Interviewer: The target is a lipopolysaccharide kinase of the Kdo/WaaP family from Gammaproteobacteria: MKHYIAEKWRDILVFNDLDSYEKVWALKADWFEEPNYRRGGWSGVSRVELKLPLGGSVGVFLKRQEDHVTRTLGHPIKGFSTFAREFNVIRAFQQHNIPSLEVVFFEQWKQDGHQRAFIMTEELSGYAPLSSEDYRMGSALLANEQQKTALFEKLAELLHSMHKHKFQHNCLYPKHVFAKQLATGGVDLRVIDLEKVKKVLTKKQAMYRDLDTLLRHAKTWSDEDKLAFYKTYQGESYLSSASKRLWNKLNKK

The starting design is a 65-residue minibinder: KRRVKYKYMKNKKLTKEEFLKNLKKLARKLGLDSDVSEAEILEQLEEKGVVKKDKDGNYTFKFFE

Computed backbone of the complex, before any changes:
């Protein structure tokens, strides 16, 4: 939990002199977003280009934090970084074959009375979020029923991969689902923003919460599109009475 | 042809000199012999699983594909 380097990334990190936590922490990179100064500390995100030995480069995102720990009322958790929680969820998703991000390098340590951590994750090159113009209903990628059905099947598959293990994403907006068109045909999907994932008591609880968030924010989906996706998720061409009652709750305005 | 194995190199336009320099740097950092020919460096990297040789004899970095 305190140290992790993905084996497939090790040689790239070595080539870039970033295979030690000291060098990663000291890396000079512009902030990709303004740093967050909360919880008595700070955190920030940078995009970093890693050179490849045979030419080219790959992008990674480096999140760094100092003294940015989670506390709860009555039982404060000292020394537990928010990135350690995120790292654990990403690894759990990987272990359950739930498509998400790869962790490249994770470290947490104490230095000079400060709690420090970073998490480096892959950049999803060639992917676009479902909230993008490329994935609006009626776009070139979603112009006909066959294209919509293909997306809905992969999206249902992704959500089932989480929900069958009772993981509730808890932040399942279209902008957090990334899609890439495959050269072999079809679409690949990845889910991101796993900071608020939690394990819940039932598959139905996880399903309801995540479908509610997704469908309410799928702004270019018609009511017919949303129903078609729901039927795909349930695996029911004609909704059972239970599925229909649940749909009425999801579709209620 | 060799397009697939040097896909990223094509976009970055590495010279022969830069390519060899990169190989020597990587070999040195991995504790391998860097004072040998380019071919010998690539063989060492292949044995360590860092690069792969395709059917046409071209090398690609194992990370891709």
């Amino acid at each position: 939990m305190k140290h992790y380097i993905a084996e497939k990334w090790r040689d790239i990190l070595v080539f870039n002199d970033l295979d030690s936590y000291e060098k990663v922490w000291a890396l000079k990179a512009d902030w990709f977003e303004e740093p967050n100064y909360r919880r008595g500390g700070w955190s920030g995100v940078s995009r970093v280009e890693l050179k490849l030995p045979l030419g080219g480069s790959v992008g990674v995102f480096l999140k760094r934090q100092e003294d940015h720990v989670t506390r709860t009322l009555g039982h404060p958790i000292k020394g537990f970084s928010t990135f350690a929680r995120e790292f654990n969820v990403i690894r759990a998703f990987q272990q359950h074959n739930i498509p998400s991000l790869e962790v490249v390098f994770f470290e947490q340590w104490k230095q000079d009375g400060h709690q420090r951590a970073f998490i480096m994750t892959e950049e999803l090159s060639g992917y676009a979020p479902l909230s993008s113009e490329d994935y609006r209903m009626g776009s070139a990628l979603l112009a006909n029923e066959q294209q919509k059905t293909a997306l809905f099947e992969k999206l249902a598959e992704l959500l089932h991969s989480m929900h069958k293990h009772k993981f509730q994403h808890n932040c399942l907006y279209p902008k957090h689902v990334f899609a890439k068109q495959l050269a072999t045909g079809g679409v690949d999907l990845r889910v991101i923003d796993l900071e608020k994932v939690k394990k819940v008591l039932t598959k139905k609880q996880a399903m309801y919460r995540d479908l509610d968030t997704l469908l309410r924010h799928a702004k270019t989906w018609s009511d017919e599109d949303k129903l078609a996706f729901y039927k795909t998720y349930q695996g029911e061409s004609y909704l059972s009475s239970a599925s229909k009652r649940l749909w009425n709750k999801l579709n209620k305005k | 042809k060799r397009r697939v194995k040097y896909k990223y190199m094509k976009n970055k336009k590495l010279t022969k000199e830069e390519f060899l320099k990169n190989l020597k740097k990587l070999a040195r950092k991995l504790g391998l012999d860097s004072d040998v020919s380019e071919a010998e460096i690539l063989e060492q990297l292949e044995e360590k699983g860092v690069v792969k040789k395709d059917k046409d004899g071209n090398y690609t970095f194992k990370f891709f594909e």

Where do they meet?

Designer: The binder's first helix lies against target Val14, Phe15, Asp17, Pro53 and Leu54, while its tail covers target Lys8, Trp9, Ile12, Leu52 and Val58. Every structure and outcome here comes from comparing computed models, not from measurement.

Interviewer: Each variant builds on the incumbent, the best binder so far. What do the replacements V4I, Y8N and F61L do?

Designer: Predicted binding is improved, making this the incumbent. The pose shifts, and binder Leu61 packs against target Leu52, Pro53 and Leu54, whereas phenylalanine touches Ile12 instead of Leu52. Leucine may fit that hydrophobic patch better, but it isn't tested alone. Binder Ile4 only grazes the target, and Asn8 has no steady contact.

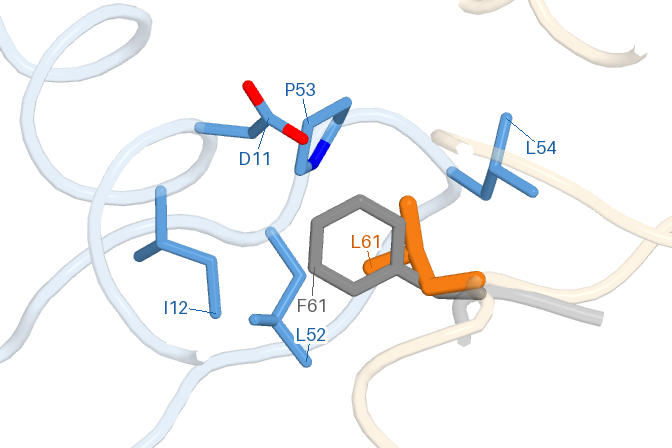
F61L beside target Ile12, Leu52, Pro53 and Leu54, with the old side chain gray, the new one orange and target residues blue. In every panel, a dashed line is a polar contact in that particular model; the description keeps to bonds found in a majority of the models.

Interviewer: What about Y6L, L14I and N22H?

Designer: Predicted affinity falls sharply, with no reliable pose. In the incumbent, binder Leu14 rests on target Leu54 and Gly55, and binder Asn22 hydrogen-bonds to the backbone of target Pro53. A bulkier histidine may not reproduce that bond.

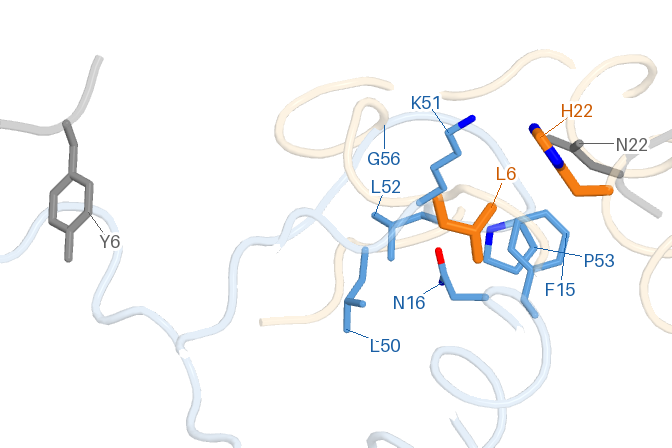
Y6L and N22H overlaid on the incumbent's pose, near target Phe15 and Pro53.

Interviewer: And K1P, R3E and F63M?

Designer: They are expected to hurt badly, and the model cannot place the binder confidently. Of the replaced residues, only Phe63 has steady contacts, with target Lys8, Trp9 and Ile12. Flexible methionine may be a poor substitute for its flat ring.

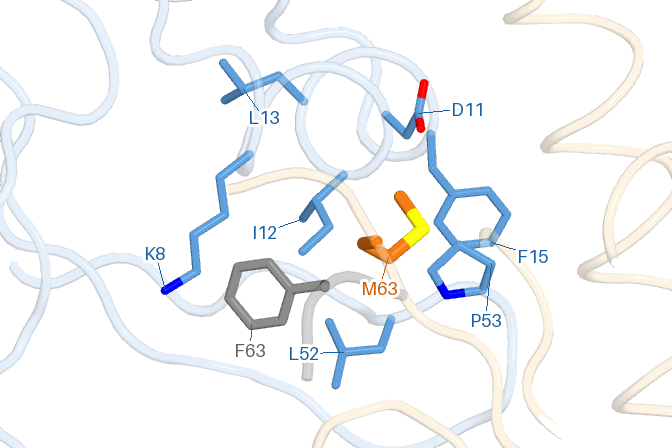
F63M overlaid on the incumbent's pose, near target Lys8 and Ile12.

Interviewer: How do K7E and K29N fare?

Designer: Predicted affinity increases, and both carry forward. Binder Asn29 trades lysine's salt bridge with target Asp17 for a hydrogen bond, keeps the packing on target Val14 and adds a bond to its backbone. A short amide seems to suit this spot, though Glu7, without steady contact here, could also contribute.

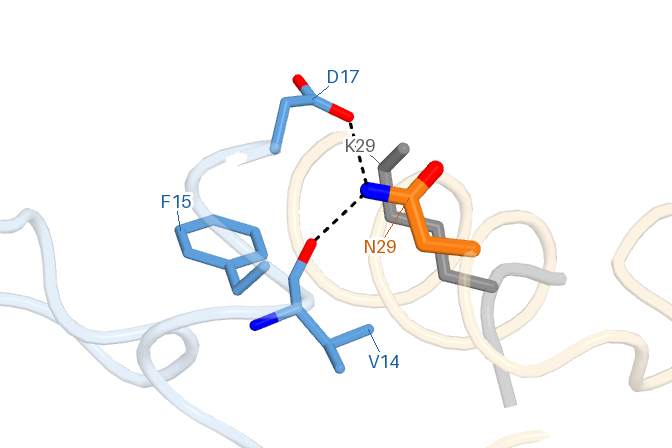
K29N beside target Val14, Phe15 and Asp17.

Interviewer: What happens with N29A, L61V and F63Y?

Designer: This is expected to be a much weaker binder, with no dependable pose. Alanine lacks the hydrogen-bonding amide of binder Asn29, valine has less reach than Leu61, and tyrosine adds a hydroxyl near target Trp9 and Ile12. Any could be responsible.

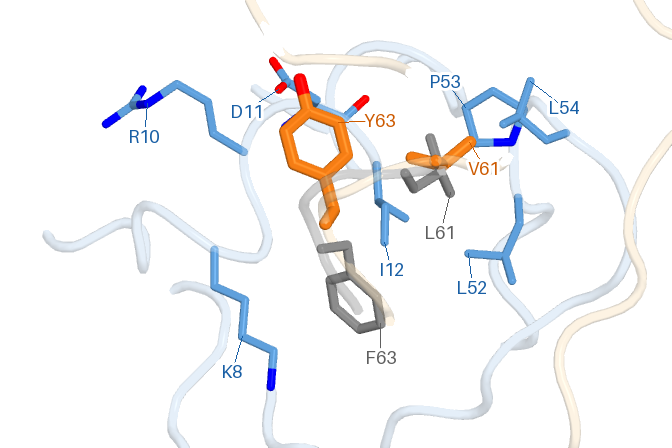
F63Y and L61V overlaid on the incumbent's pose, near target Lys8, Ile12 and Leu52.

Interviewer: And M9I with F63N?

Designer: Predicted binding is greatly reduced, and the placement is uncertain. Binder Met9 only brushes the target, so the likelier cause is swapping the Phe63 ring for a small polar group against target Trp9 and Ile12.

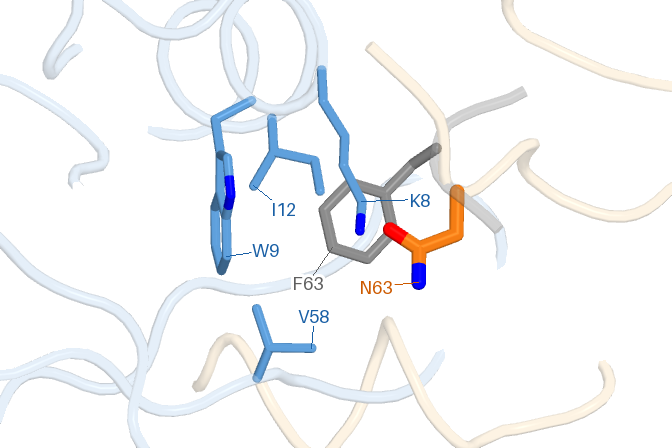
F63N overlaid on the incumbent's pose, near target Lys8, Trp9 and Ile12.

Interviewer: What comes of N11Q, K12E and F19Y?

Designer: Predicted affinity is higher, and this variant becomes the incumbent. The replaced residues' contacts don't explain why: binder positions 11 and 12 still skim target Gly56, and Tyr19 still packs on target Leu54. The pose shifts, however, bringing binder Met9 onto target Val58 and forming a backbone-to-backbone hydrogen bond between binder Lys10 and target Ser57.

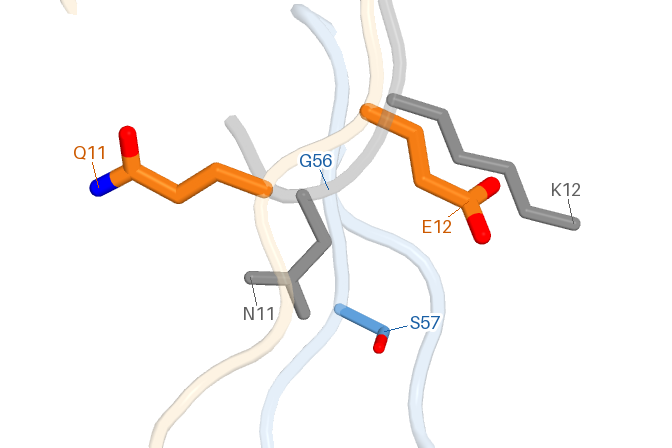
K12E and N11Q beside target Gly56 and Ser57.

Interviewer: How about K10N, L26W and V50E?

Designer: Predicted affinity decreases steeply. Binder Glu50 puts a negative charge near target Asp11, where valine packs, and Asn10 loses the bond to target Ser57. Binder Trp26 keeps leucine's contacts with target Phe15 and Pro53 and adds Leu54, but its bulk may displace the helix: the pose shifts, and binder Lys25 and Asn29 lose their bonds to target Asp17.

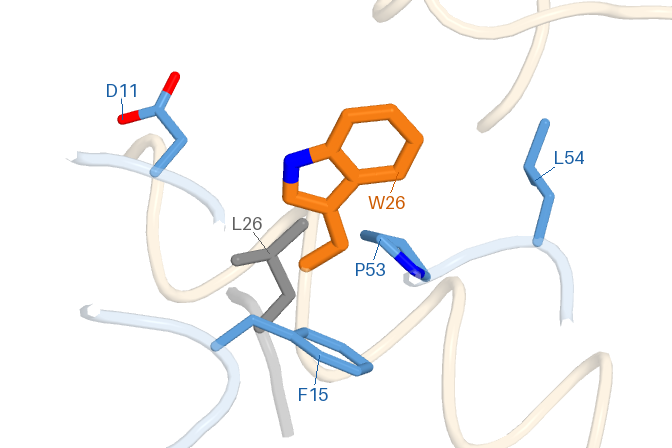
L26W beside target Phe15, Pro53 and Leu54.

Interviewer: And R3H, K5R and L61F?

Designer: Predicted binding is reduced. Binder Lys5 packs on target Ala128 and forms a salt bridge with Asp134, which arginine fails to keep despite its charge. Binder Phe61 gives up target Leu52 for Asp11 and Ile12. A new salt bridge from binder Lys1 to target Glu195 apparently doesn't compensate.

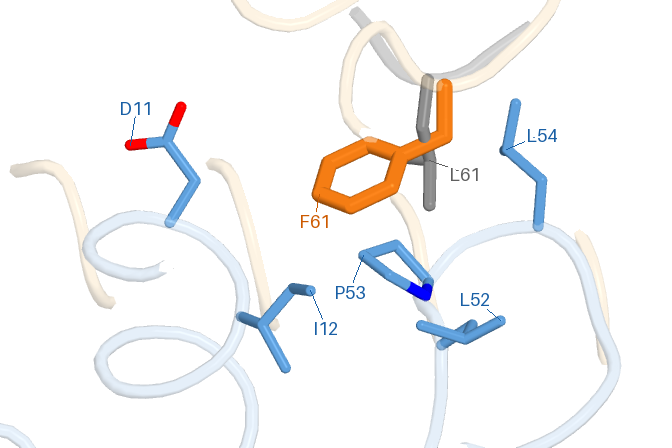
L61F beside target Asp11, Ile12, Leu52, Pro53 and Leu54.

Interviewer: What do Q11N and L14F do?

Designer: The pair is expected to hurt considerably. Binder Asn11 loses only a glancing contact. Phe14 still lies on target Leu54 and Gly55, but binder Asn22 loses its packing and hydrogen bond with target Pro53. The larger ring may be crowding that loop.

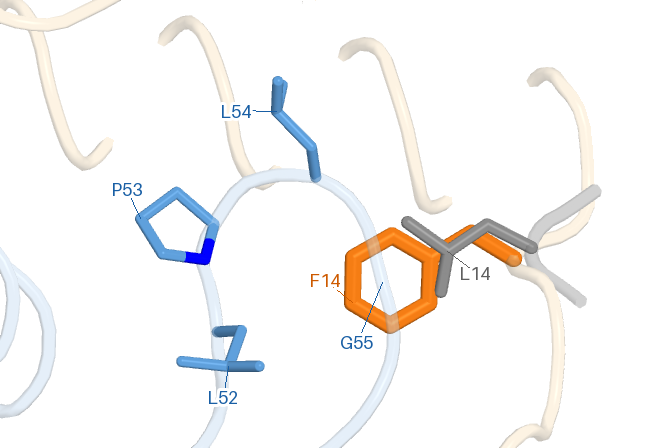
L14F beside target Pro53, Leu54 and Gly55.

Interviewer: And L61F with F63E?

Designer: Predicted affinity is far lower. Binder Phe61 again leaves target Leu52, and Glu63 keeps only target Lys8, abandoning Trp9 and Ile12, a hydrophobic surface ill suited to a carboxylate. Binder Phe64 moves onto those residues, seemingly an inadequate stand-in.

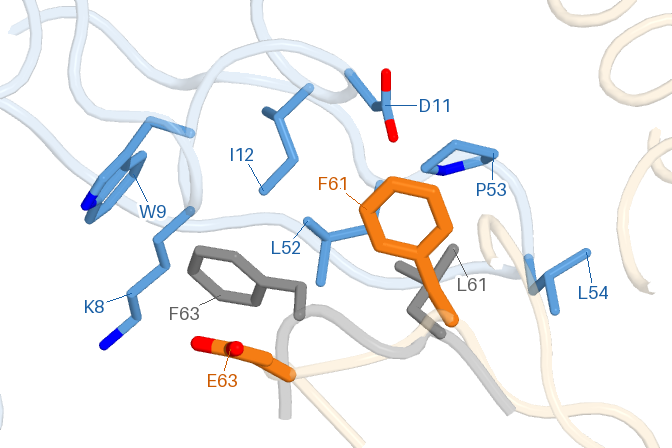
L61F and F63E beside target Lys8, Trp9, Ile12 and Leu52.

Interviewer: What about K10S, N29E and L61Q?

Designer: A far weaker binder is expected, and no convincing pose emerges. Plausibly, binder Glu29 repels target Asp17, which asparagine hydrogen-bonds to, and Gln61 is too polar for target Leu52, Pro53 and Leu54.

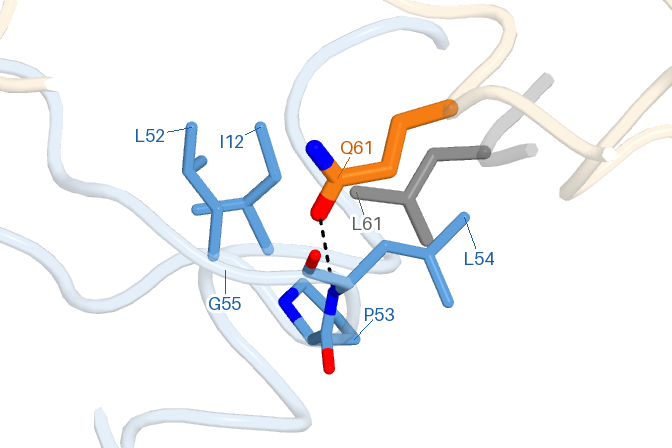
L61Q beside target Leu52, Pro53 and Leu54.

Interviewer: How do E7R, L14F and F63Y fare?

Designer: Predicted binding is heavily reduced. Binder Arg7 keeps the backbone hydrogen bond that Glu7 now makes to target Ser125, but approaches the like charge of target Arg47. With Phe14 present, binder Asn22 again loses target Pro53. Binder Tyr63 hydrogen-bonds to target Glu7 while leaving Trp9 and Ile12.

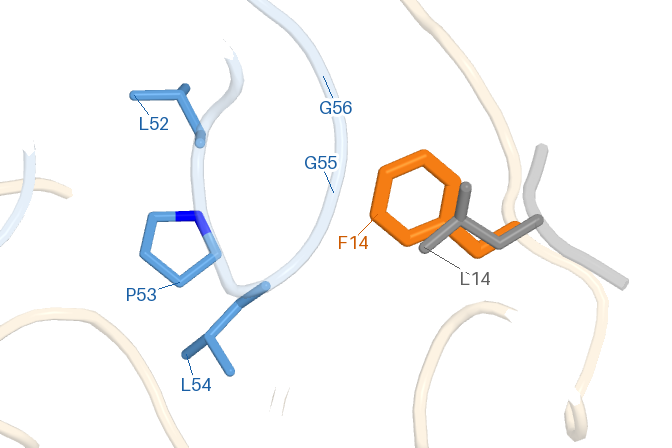
L14F beside target Pro53, Leu54 and Gly55.

Interviewer: And N8Y with N22Y?

Designer: Predicted affinity drops a long way, leaving no trustworthy pose. Earlier designs dock with tyrosine at binder position 8, so suspicion falls on 22, where a large ring may not fit asparagine's place against target Phe15 and Pro53.

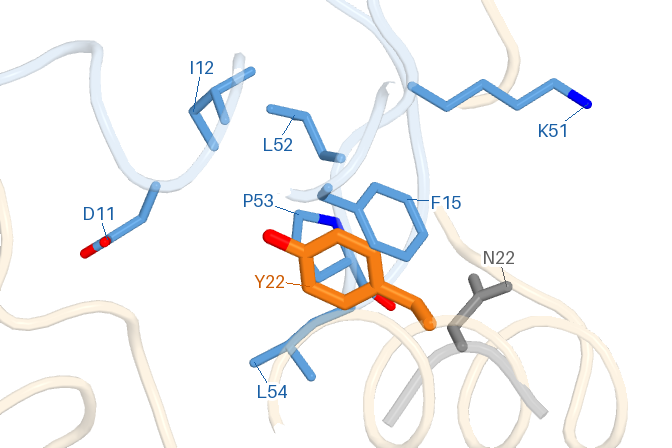
N22Y overlaid on the incumbent's pose, near target Phe15 and Pro53.

Interviewer: What happens with K5F, E7A and L61F?

Designer: Predicted affinity decreases. Uncharged binder Phe5 cannot keep the salt bridge to target Asp134, Ala7 loses the bond to target Ser125, and Phe61 leaves target Leu52. The pose shifts, and binder Met9 comes off target Val58.

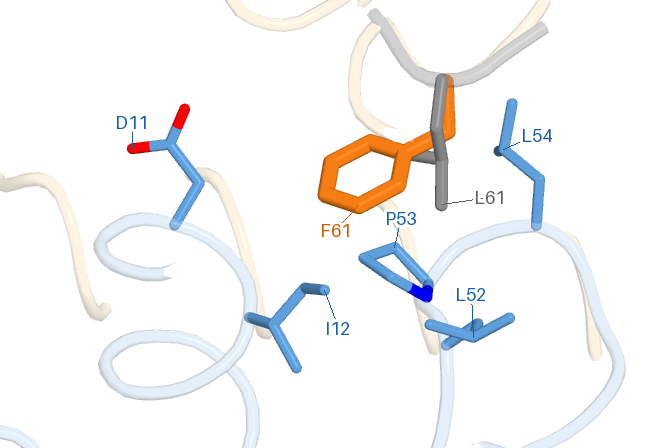
L61F beside target Asp11, Ile12, Leu52, Pro53 and Leu54.

Interviewer: And K10R with F63Y?

Designer: These are expected to hurt. Binder Arg10 loses the backbone bond to target Ser57, and Tyr63 again bonds to target Glu7 instead of covering Trp9 and Ile12. Its hydroxyl may draw the ring off the hydrophobic patch.

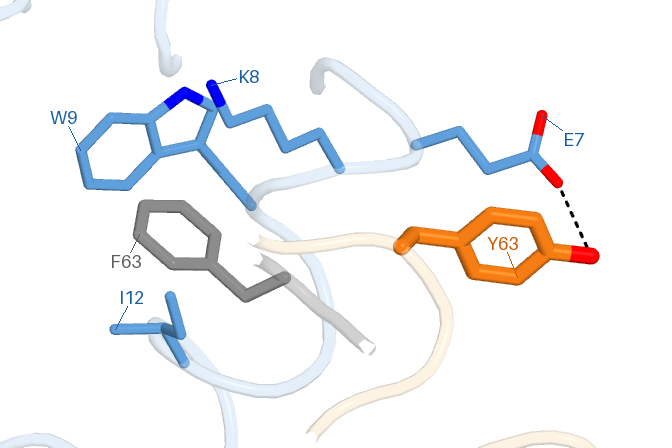
F63Y beside target Glu7, Lys8, Trp9 and Ile12.

Interviewer: What about K5G, E7S and L23Y?

Designer: Predicted binding is much reduced, with the pose unresolved. Glycine removes the binder's salt bridge to target Asp134 and may loosen the loop that bonds to target Ser125. Binder Leu23 hardly reaches target Leu54, so contacts say little about its replacement.

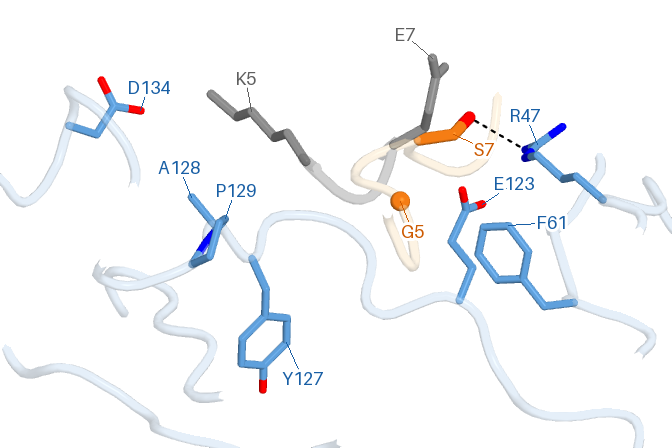
E7S and K5G overlaid on the incumbent's pose, near target Arg47, Ala128 and Asp134.

Interviewer: Which design is best overall?

Designer: The incumbent carrying V4I, K7E, Y8N, N11Q, K12E, F19Y, K29N and F61L. It has a confidently modelled interface and far higher predicted affinity than the start: KRRIKYENMKQEKLTKEEYLKNLKKLARNLGLDSDVSEAEILEQLEEKGVVKKDKDGNYTLKFFE

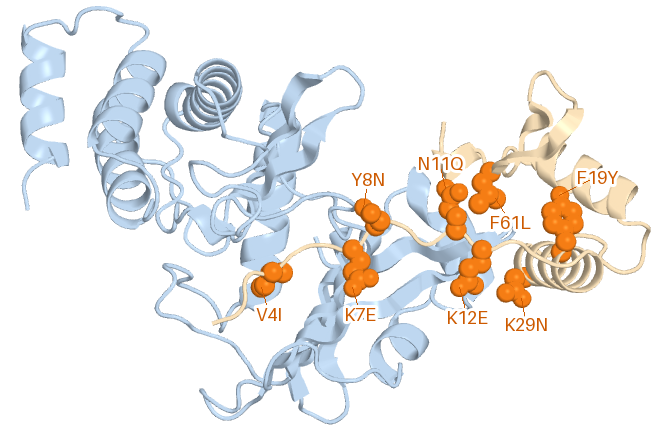
The final complex, with the target pale blue, the binder pale orange and side chains that differ from the start as orange spheres.

Interviewer: What does this target want from a binder?

Designer: No replacement is tested alone, so these are inferences. The predictions favor well-fitted hydrophobic side chains: binder Phe63 on target Trp9 and Ile12, and leucines at binder positions 14, 26 and 61 around target Pro53 and Leu54. They favor short amides at binder 22 and 29, bonding to the backbones of target Pro53 and Val14, with binder Lys25 and Asn29 engaging target Asp17.

The binder's N-terminal loop adds Lys5 paired with target Asp134, Tyr6 against target Phe61, Leu124 and Phe178, and backbone bonds to target Ser57 and Ser125. The predictions disfavor larger rings at binder 14, 22 and 26, polar groups at 61 and 63, and like charges near target Asp11, Asp17 or Arg47.